Q: The target is the Virulence factor domain-containing protein from Roseobacteraceae.

Target sequence: MTEITLLYWRDIPAQVIVGSGRRAAKCVLPARFEAAIDRAAMRSGAKGTDSYLSAWRRGPAPPQQGDAQQIAAALAARLDKDFGPERLATLVDQDGWADRPTEGKGPR

Starting binder: NKDFFFYIIEYIVNKMIRRAKERKEKGEVESLKEDIKKLFKMLKEMLEKGFFESEEEFEEIFEEGVKRLQ

Predicted complex (target, then binder):
């Protein structure tokens, strides 16, 4: 029933949005997420506007029922827990991609 | 999906306005000028690439973002 939009830049979470339209409920992620996106974009040469803008995507999120603001807060807390500083540093080192190690791509 | 583009635009605009406020409080005028130029360039490219369908839509999103930061 309640729509969920998880906003990602490449594989780094940026924002949790629950509901639809411009009044959807939002929950702020810790500042390290924004910093990680900025660093990954700068490191990978995606500083050009086209490359940067093309990298935004939706992450997977099954729909949920309940209060939109409570859902948003719970999802943000989950992302906060799952994306600690070490995981974000790894994503930055991989240009924002979760399964894109340096060269010889890891196991399938 | 127009909502998805709006969320991206809102994220970018809010980030840049927040950063501009920080630079103003620190008296970093040249950095502030550069941040403002980047904001305009970003929004112009969004319009050119079809993130908005019209100038009216762009103006609505921009005004809404400014209001939310006041």
């Amino acid at each position: 029933m309640t729509e969920i939009t998880l906003l990602y830049w490449r594989d780094i979470p940026a924002q949790v949005i629950v509901g639809s339209g411009r009044r959807a409920a939002k929950c702020v992620l810790p500042a390290r997420f924004e910093a990680a996106i900025d660093r990954a974009a700068m490191r990978s040469g995606a500083k050009g506007t086209d490359s940067y803008l093309s990298a935004w995507r939706r992450g997977p999120a099954p729909p949920q029922q309940g209060d939109a603001q409570q859902i948003a807060a719970a999802l943000a807390a989950r992302l906060d827990k799952d994306f600690g500083p070490e995981r974000l540093a790894t994503l930055v080192d991989q240009d924002g991609w979760a399964d894109r190690p340096t060269e010889g791509k890891g196991p399938r | 999906n127009k909502d998805f583009f709006f969320y991206i635009i809102e994220y970018i605009v809010n980030k840049m306005i927040r950063r501009a406020k920080e630079r103003k409080e620190k008296g970093e005028v040249e950095s502030l000028k550069e941040d403002i130029k980047k904001l305009f360039k970003m929004l112009k490219e969004m319009l050119e690439k079809g993130f908005f369908e019209s100038e009216e839509e762009f103006e609505e999103i921009f005004e809404e973002g400014v209001k939310r930061l006041q």

A: The structures and binding effects described here are computed predictions, not measurements.

Q: What do the binder replacements E10V, M46V and E57Q do together?

A: Predicted affinity is lower. Valine at position 10 gives up a salt bridge with target K26, V46 hardly reaches target L53, and Q57 loses a marginal contact with target R22. Both valines plausibly cost contact, but the effects cannot be separated.

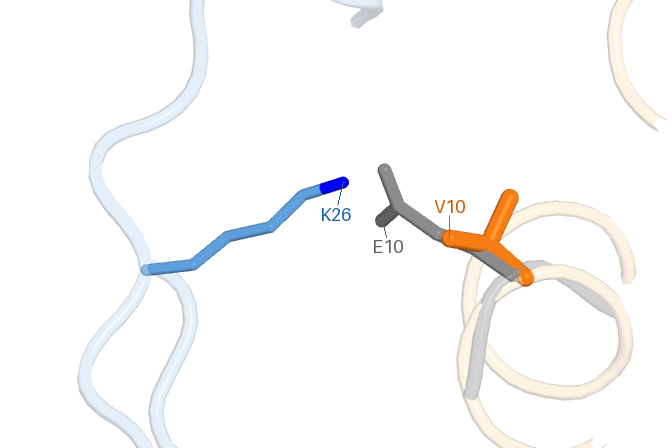
E10V near target K26, with the old side chain gray, the new one orange and target residues blue. Here and below, any dashes link polar atoms that lie close in one sampled model; the discussion ignores those that don't recur across predictions.

Q: What about I61E, in the binder's third helix?

A: This variant is expected to be a weaker binder. E61 gains a salt bridge with target R22, but binder D3 loses its hydrogen bond to the backbone of target G21 and sits near the like-charged target E3. Those changes may outweigh the new charge pair.

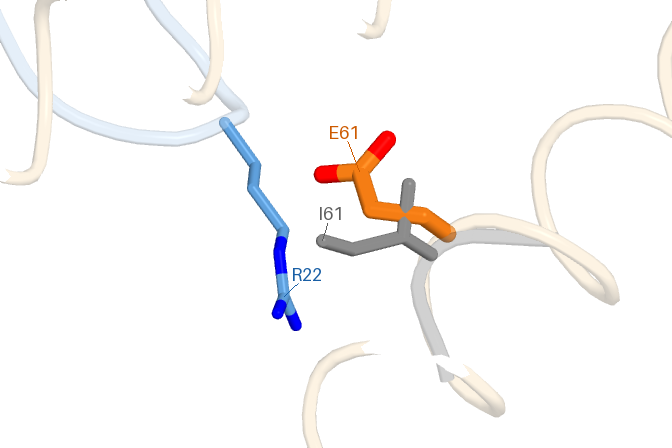
I61E beside target R22.

Q: And F4N, in the first helix?

A: Predicted affinity drops. The phenylalanine lies against target L7, R57 and R58, whereas the small, polar asparagine keeps only R58. Binder D3 again loses its hydrogen bond. The site appears to prefer a nonpolar side chain.

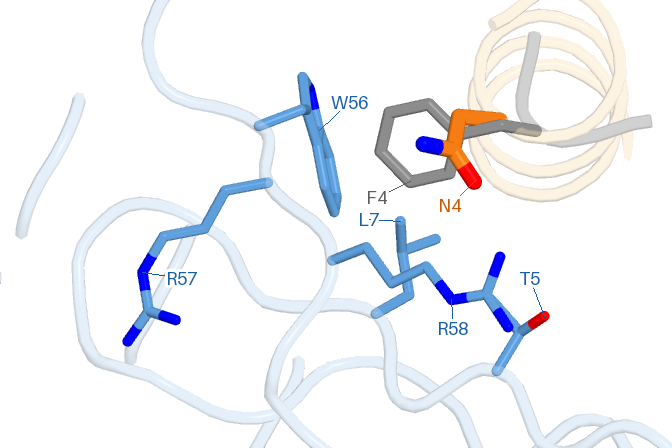
F4N among target L7, W56, R57 and R58.

Q: How does Y7Q fare?

A: It is expected to bind more weakly. Glutamine still rests on target T5 and I17 but lacks tyrosine's hydrogen bond to the target G21 backbone, and binder F6 leaves target R22. The rigid ring and its hydroxyl probably help anchor this end of the helix.

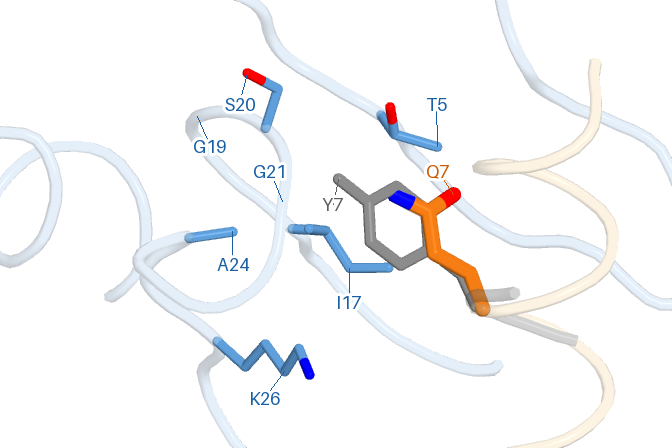
Y7Q near target T5, I17 and G21.

Q: What happens with I8S, Y11M and E45T?

A: Predicted affinity is much lower. No reliable bound arrangement emerges, so the new contacts are unknown. Binder I8 and Y11 both originally touch target W56, and E45 touches target T49. Stripping cover from the tryptophan is a plausible cause, though no single replacement can be blamed.

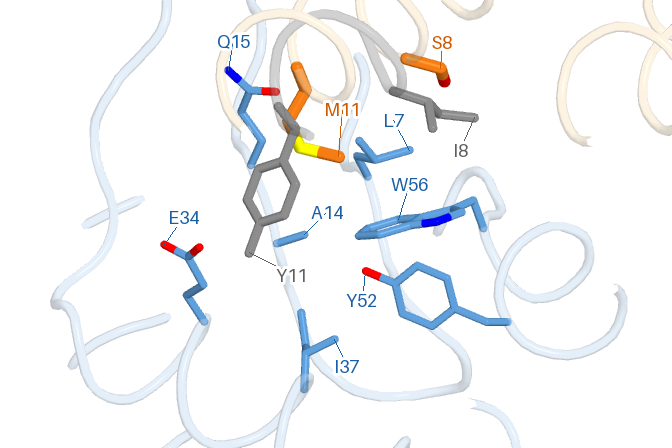
Y11M and I8S near target A14 and W56.

Q: What does F4I do?

A: Predicted affinity is about the same. Isoleucine loses target R57 but holds both L7 and R58. Set beside asparagine, it suggests that nonpolar contact with L7 matters more than aromaticity. The working design keeps F4.

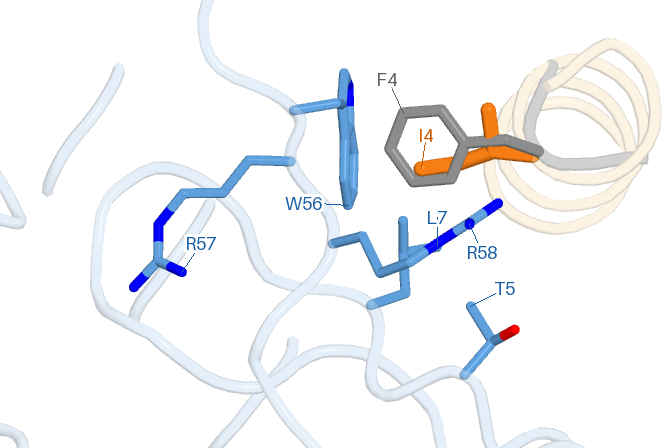
F4I near target L7, R57 and R58.

Q: And E10W?

A: There is little change in predicted affinity. Tryptophan lies against target K26 without the salt bridge, and binder R68 is no longer near that like charge. These changes may offset each other. E10 stays.

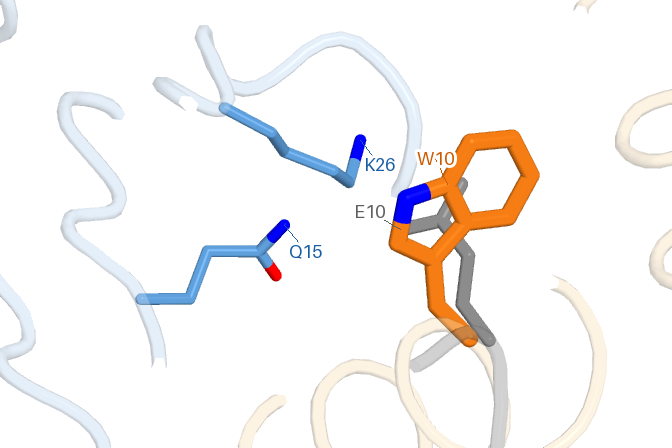
E10W near target Q15 and K26.

Q: What about K49M, in the second helix?

A: This variant is expected to be a much stronger binder. Lysine forms a salt bridge with target D50, while methionine keeps touching D50 and also reaches L53 and S54. Covering the exposed leucine with a flexible, nonpolar chain seems worth more than the charge pair. Binder R19 also gains packing on target E34. This becomes the working design.

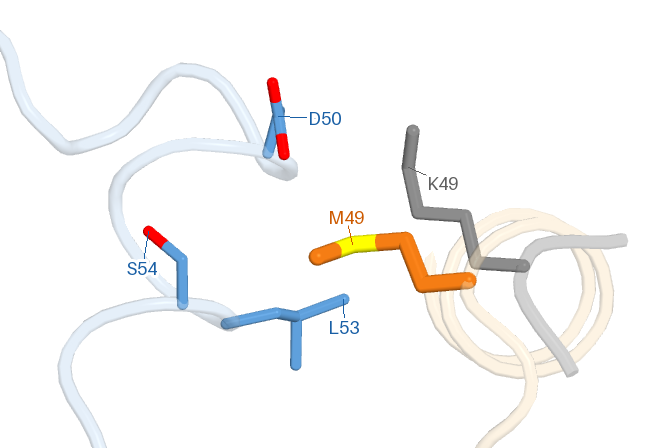
K49M against target D50, L53 and S54.

Q: With M49 in place, what does E45R do?

A: Predicted affinity falls sharply. Arginine turns a repulsion from target D50 into a salt bridge, but abandons the glutamate's contacts with target T49 and L53. Binder I8 and Y11 also lose target L7. The lost packing seems to outweigh the better charge match.

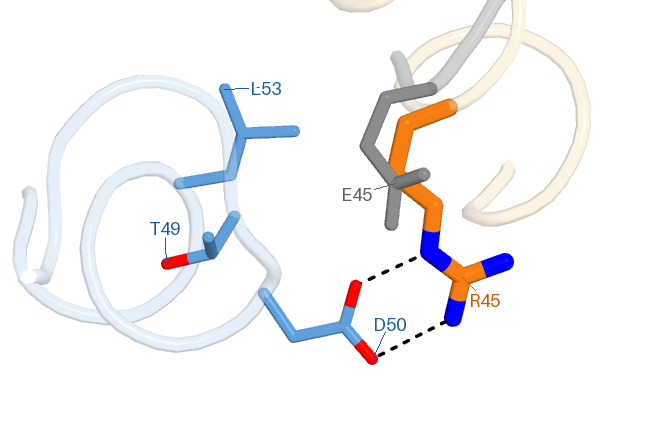
E45R near target T49, D50 and L53.

Q: How do Y11L, E45H and M46I fare together?

A: The result is expected to be a far weaker binder. Binder L11 keeps target A14 and W56 but trades L7 for Q15. H45 hydrogen-bonds to target D50 while losing T49, and I46 only grazes target L53. Thinner coverage of both target leucines may be responsible.

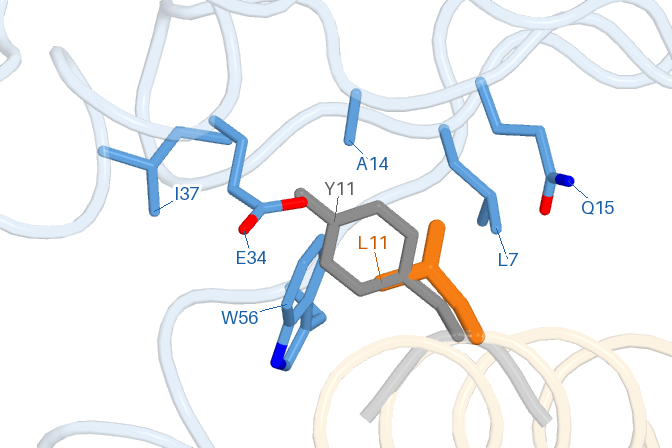
Y11L near target L7, A14, Q15 and W56.

Q: What about R18Q, E45D and F51P?

A: Predicted affinity is far lower. Q18 loses the salt bridge with target E34. D45 hydrogen-bonds to target T49, but neither it nor P51 reaches target L53 as the old residues do. Binder I12 also leaves target W56, so several losses could contribute.

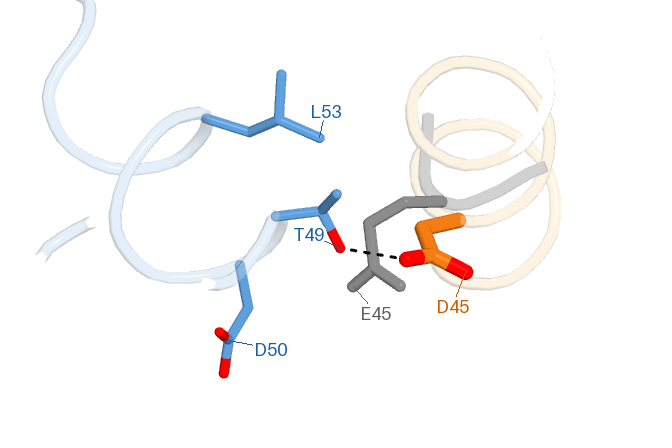
E45D near target T49, D50 and L53.

Q: What happens when N1D, I8V and E45R are combined?

A: Predicted affinity is higher, and this becomes the working design. At the binder's tip, D1 forms a salt bridge with target R58. The smaller V8 loses target L7 but keeps W56, which binder F4 now touches too. R45 pairs with target D50, this time retaining T49 and L53. Since E45R alone lowers predicted affinity, its effect seems to depend on the accompanying replacements.

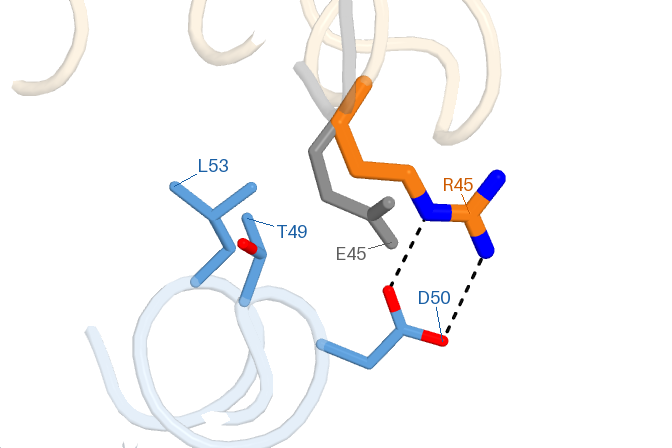
E45R, in the combined variant, near target T49, D50 and L53.

Q: From there, what does E10F do?

A: A much weaker binder is expected. Phenylalanine touches target K26 without a salt bridge, and binder K15 loses packing on target D38. Tryptophan gives up the same bridge harmlessly in the starting design, so these contacts do not fully explain the drop.

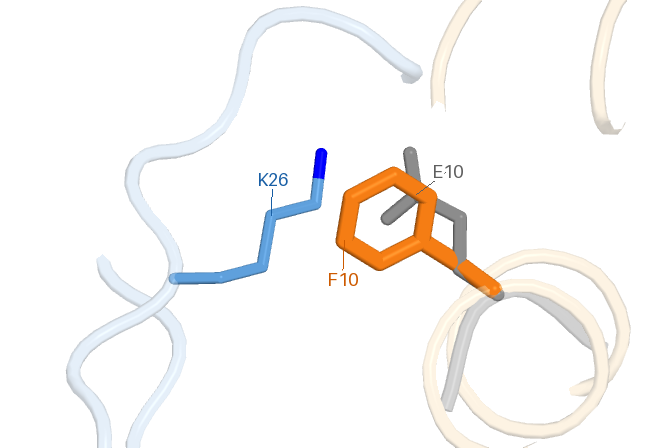
E10F beside target K26.

Q: And M49I?

A: Predicted affinity is much lower. Isoleucine keeps target L53 but loses D50. Being nonpolar is apparently not enough here, and methionine's longer, unbranched chain probably fits across both residues better.

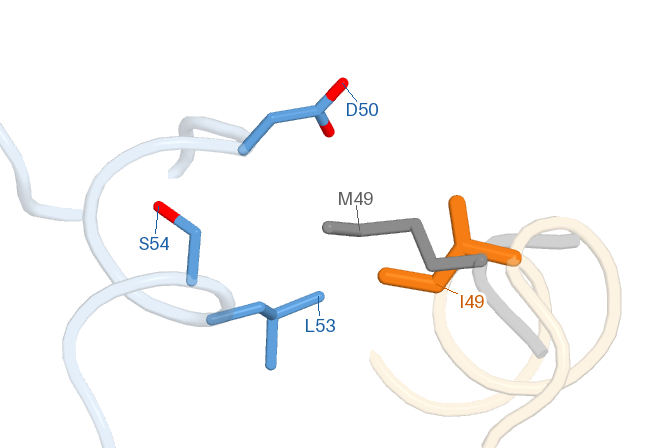
M49I near target D50, L53 and S54.

Q: How about F4V, Y11H and R19K?

A: Together they are expected to make a far weaker binder. V4 loses target L7 and W56. H11 keeps tyrosine's contacts and adds a hydrogen bond to target E34, while K19 bridges only to target D38, losing E34. Binder I12 also leaves target Y52. Reduced nonpolar packing is a plausible cause, but no replacement is isolated.

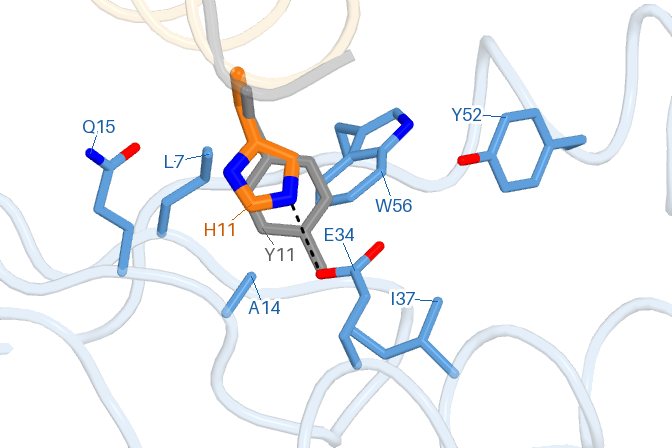
Y11H near target L7, A14, E34 and W56.

Q: What does reverting position 8 with V8I do?

A: Predicted affinity drops steeply. Both side chains touch target W56, but with isoleucine, binder I12 loses W56, K15 loses packing on target D38, and M49 loses target D50. The extra methyl group may shift how the binder sits. Valine therefore matters in this design, although the separate contributions of D1 and R45 remain unknown.

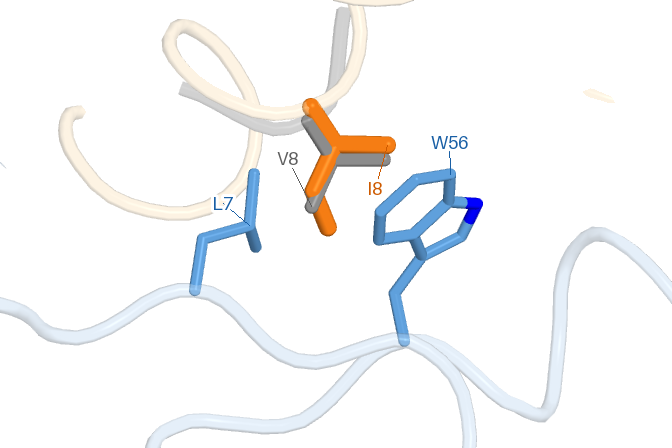
V8I near target L7 and W56.

Q: What about F6S, E10V and N14V?

A: This variant is expected to be a much weaker binder. S6 loses target R22, V10 gives up the salt bridge with target K26, and V14 loses a faint contact with the same lysine. Binder R19 also ends up near the like-charged target K47. Any of these could contribute.

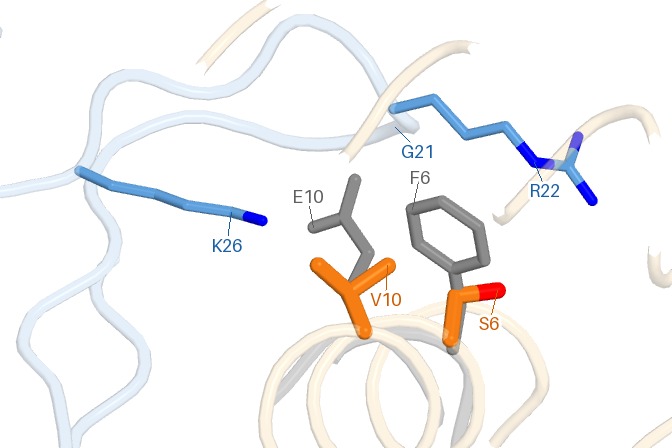
E10V and F6S near target G21, R22 and K26.

Q: And E10D?

A: Predicted affinity is essentially unchanged. The shorter aspartate packs less against target K26 but preserves the salt bridge, and binder Y7 gains a hydrogen bond to the target G19 backbone. Either acid seems to serve, and E10 is kept.

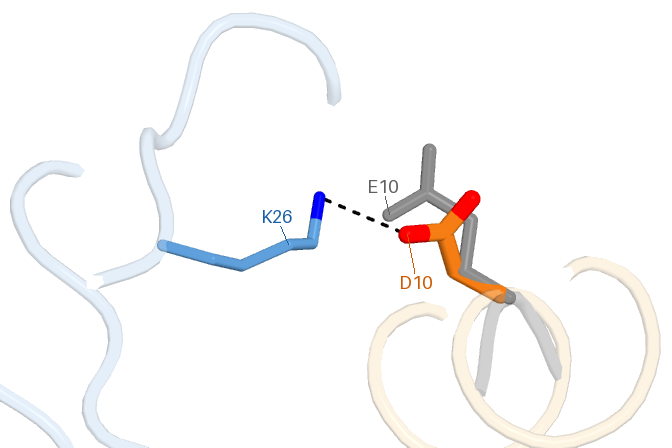
E10D beside target K26.

Q: What does K41E do?

A: It leaves predicted affinity about level. Neither side chain makes a lasting contact with the target from this second-helix position, which probably explains why reversing the charge is tolerated. K41 stays.

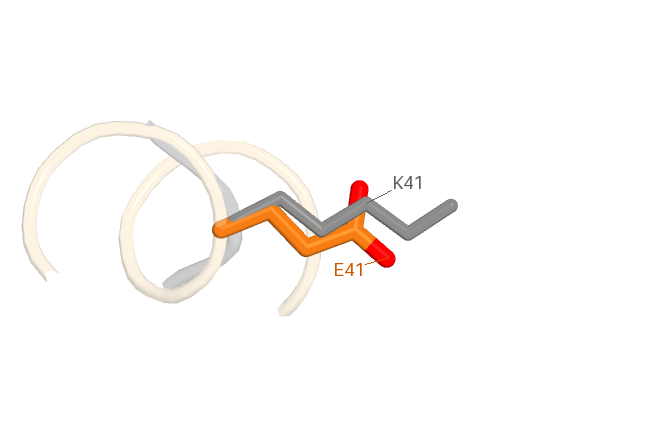
K41E, with no target residue close enough to be drawn.

Q: Which design comes out best overall?

A: The working design carrying N1D, I8V, E45R and K49M. Its interface is confidently modelled, and it is expected to be a much stronger binder than the starting design.

Final sequence: DKDFFFYVIEYIVNKMIRRAKERKEKGEVESLKEDIKKLFKMLKRMLEMGFFESEEEFEEIFEEGVKRLQ

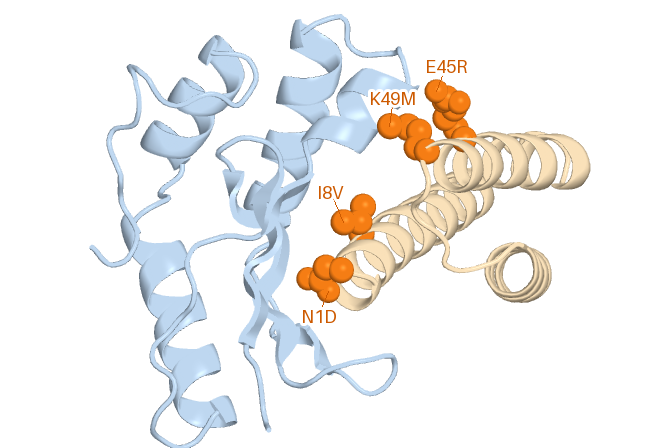
The final complex, with the target pale blue, the binder pale orange and side chains that differ from the start as orange spheres.

Q: What does this target want from a binder?

A: The predictions favor nonpolar coverage of two patches. Around target L7, Y52 and W56, the binder uses F4, V8, Y11 and I12. Position 4 suits a sizeable hydrophobic side chain, while position 8 prefers valine to isoleucine in the final design. Around target L53 it uses M42, M46, F51 and M49, where long, flexible methionine outperforms both lysine and isoleucine. Binder Y7 adds ring packing and a hydrogen bond to the target G21 backbone.

Complementary charges surround these patches. Binder D1 meets target R58, an acid at position 10 meets target K26, and binder K15, R18 and R19 meet target E34 and D38. Binder R45 pairs with target D50, but is favored only in the variant that also carries D1 and V8.

The predictions argue against asparagine at position 4, glutamine at 7, phenylalanine at 10, and adding a salt bridge at the expense of existing packing or backbone hydrogen bonds.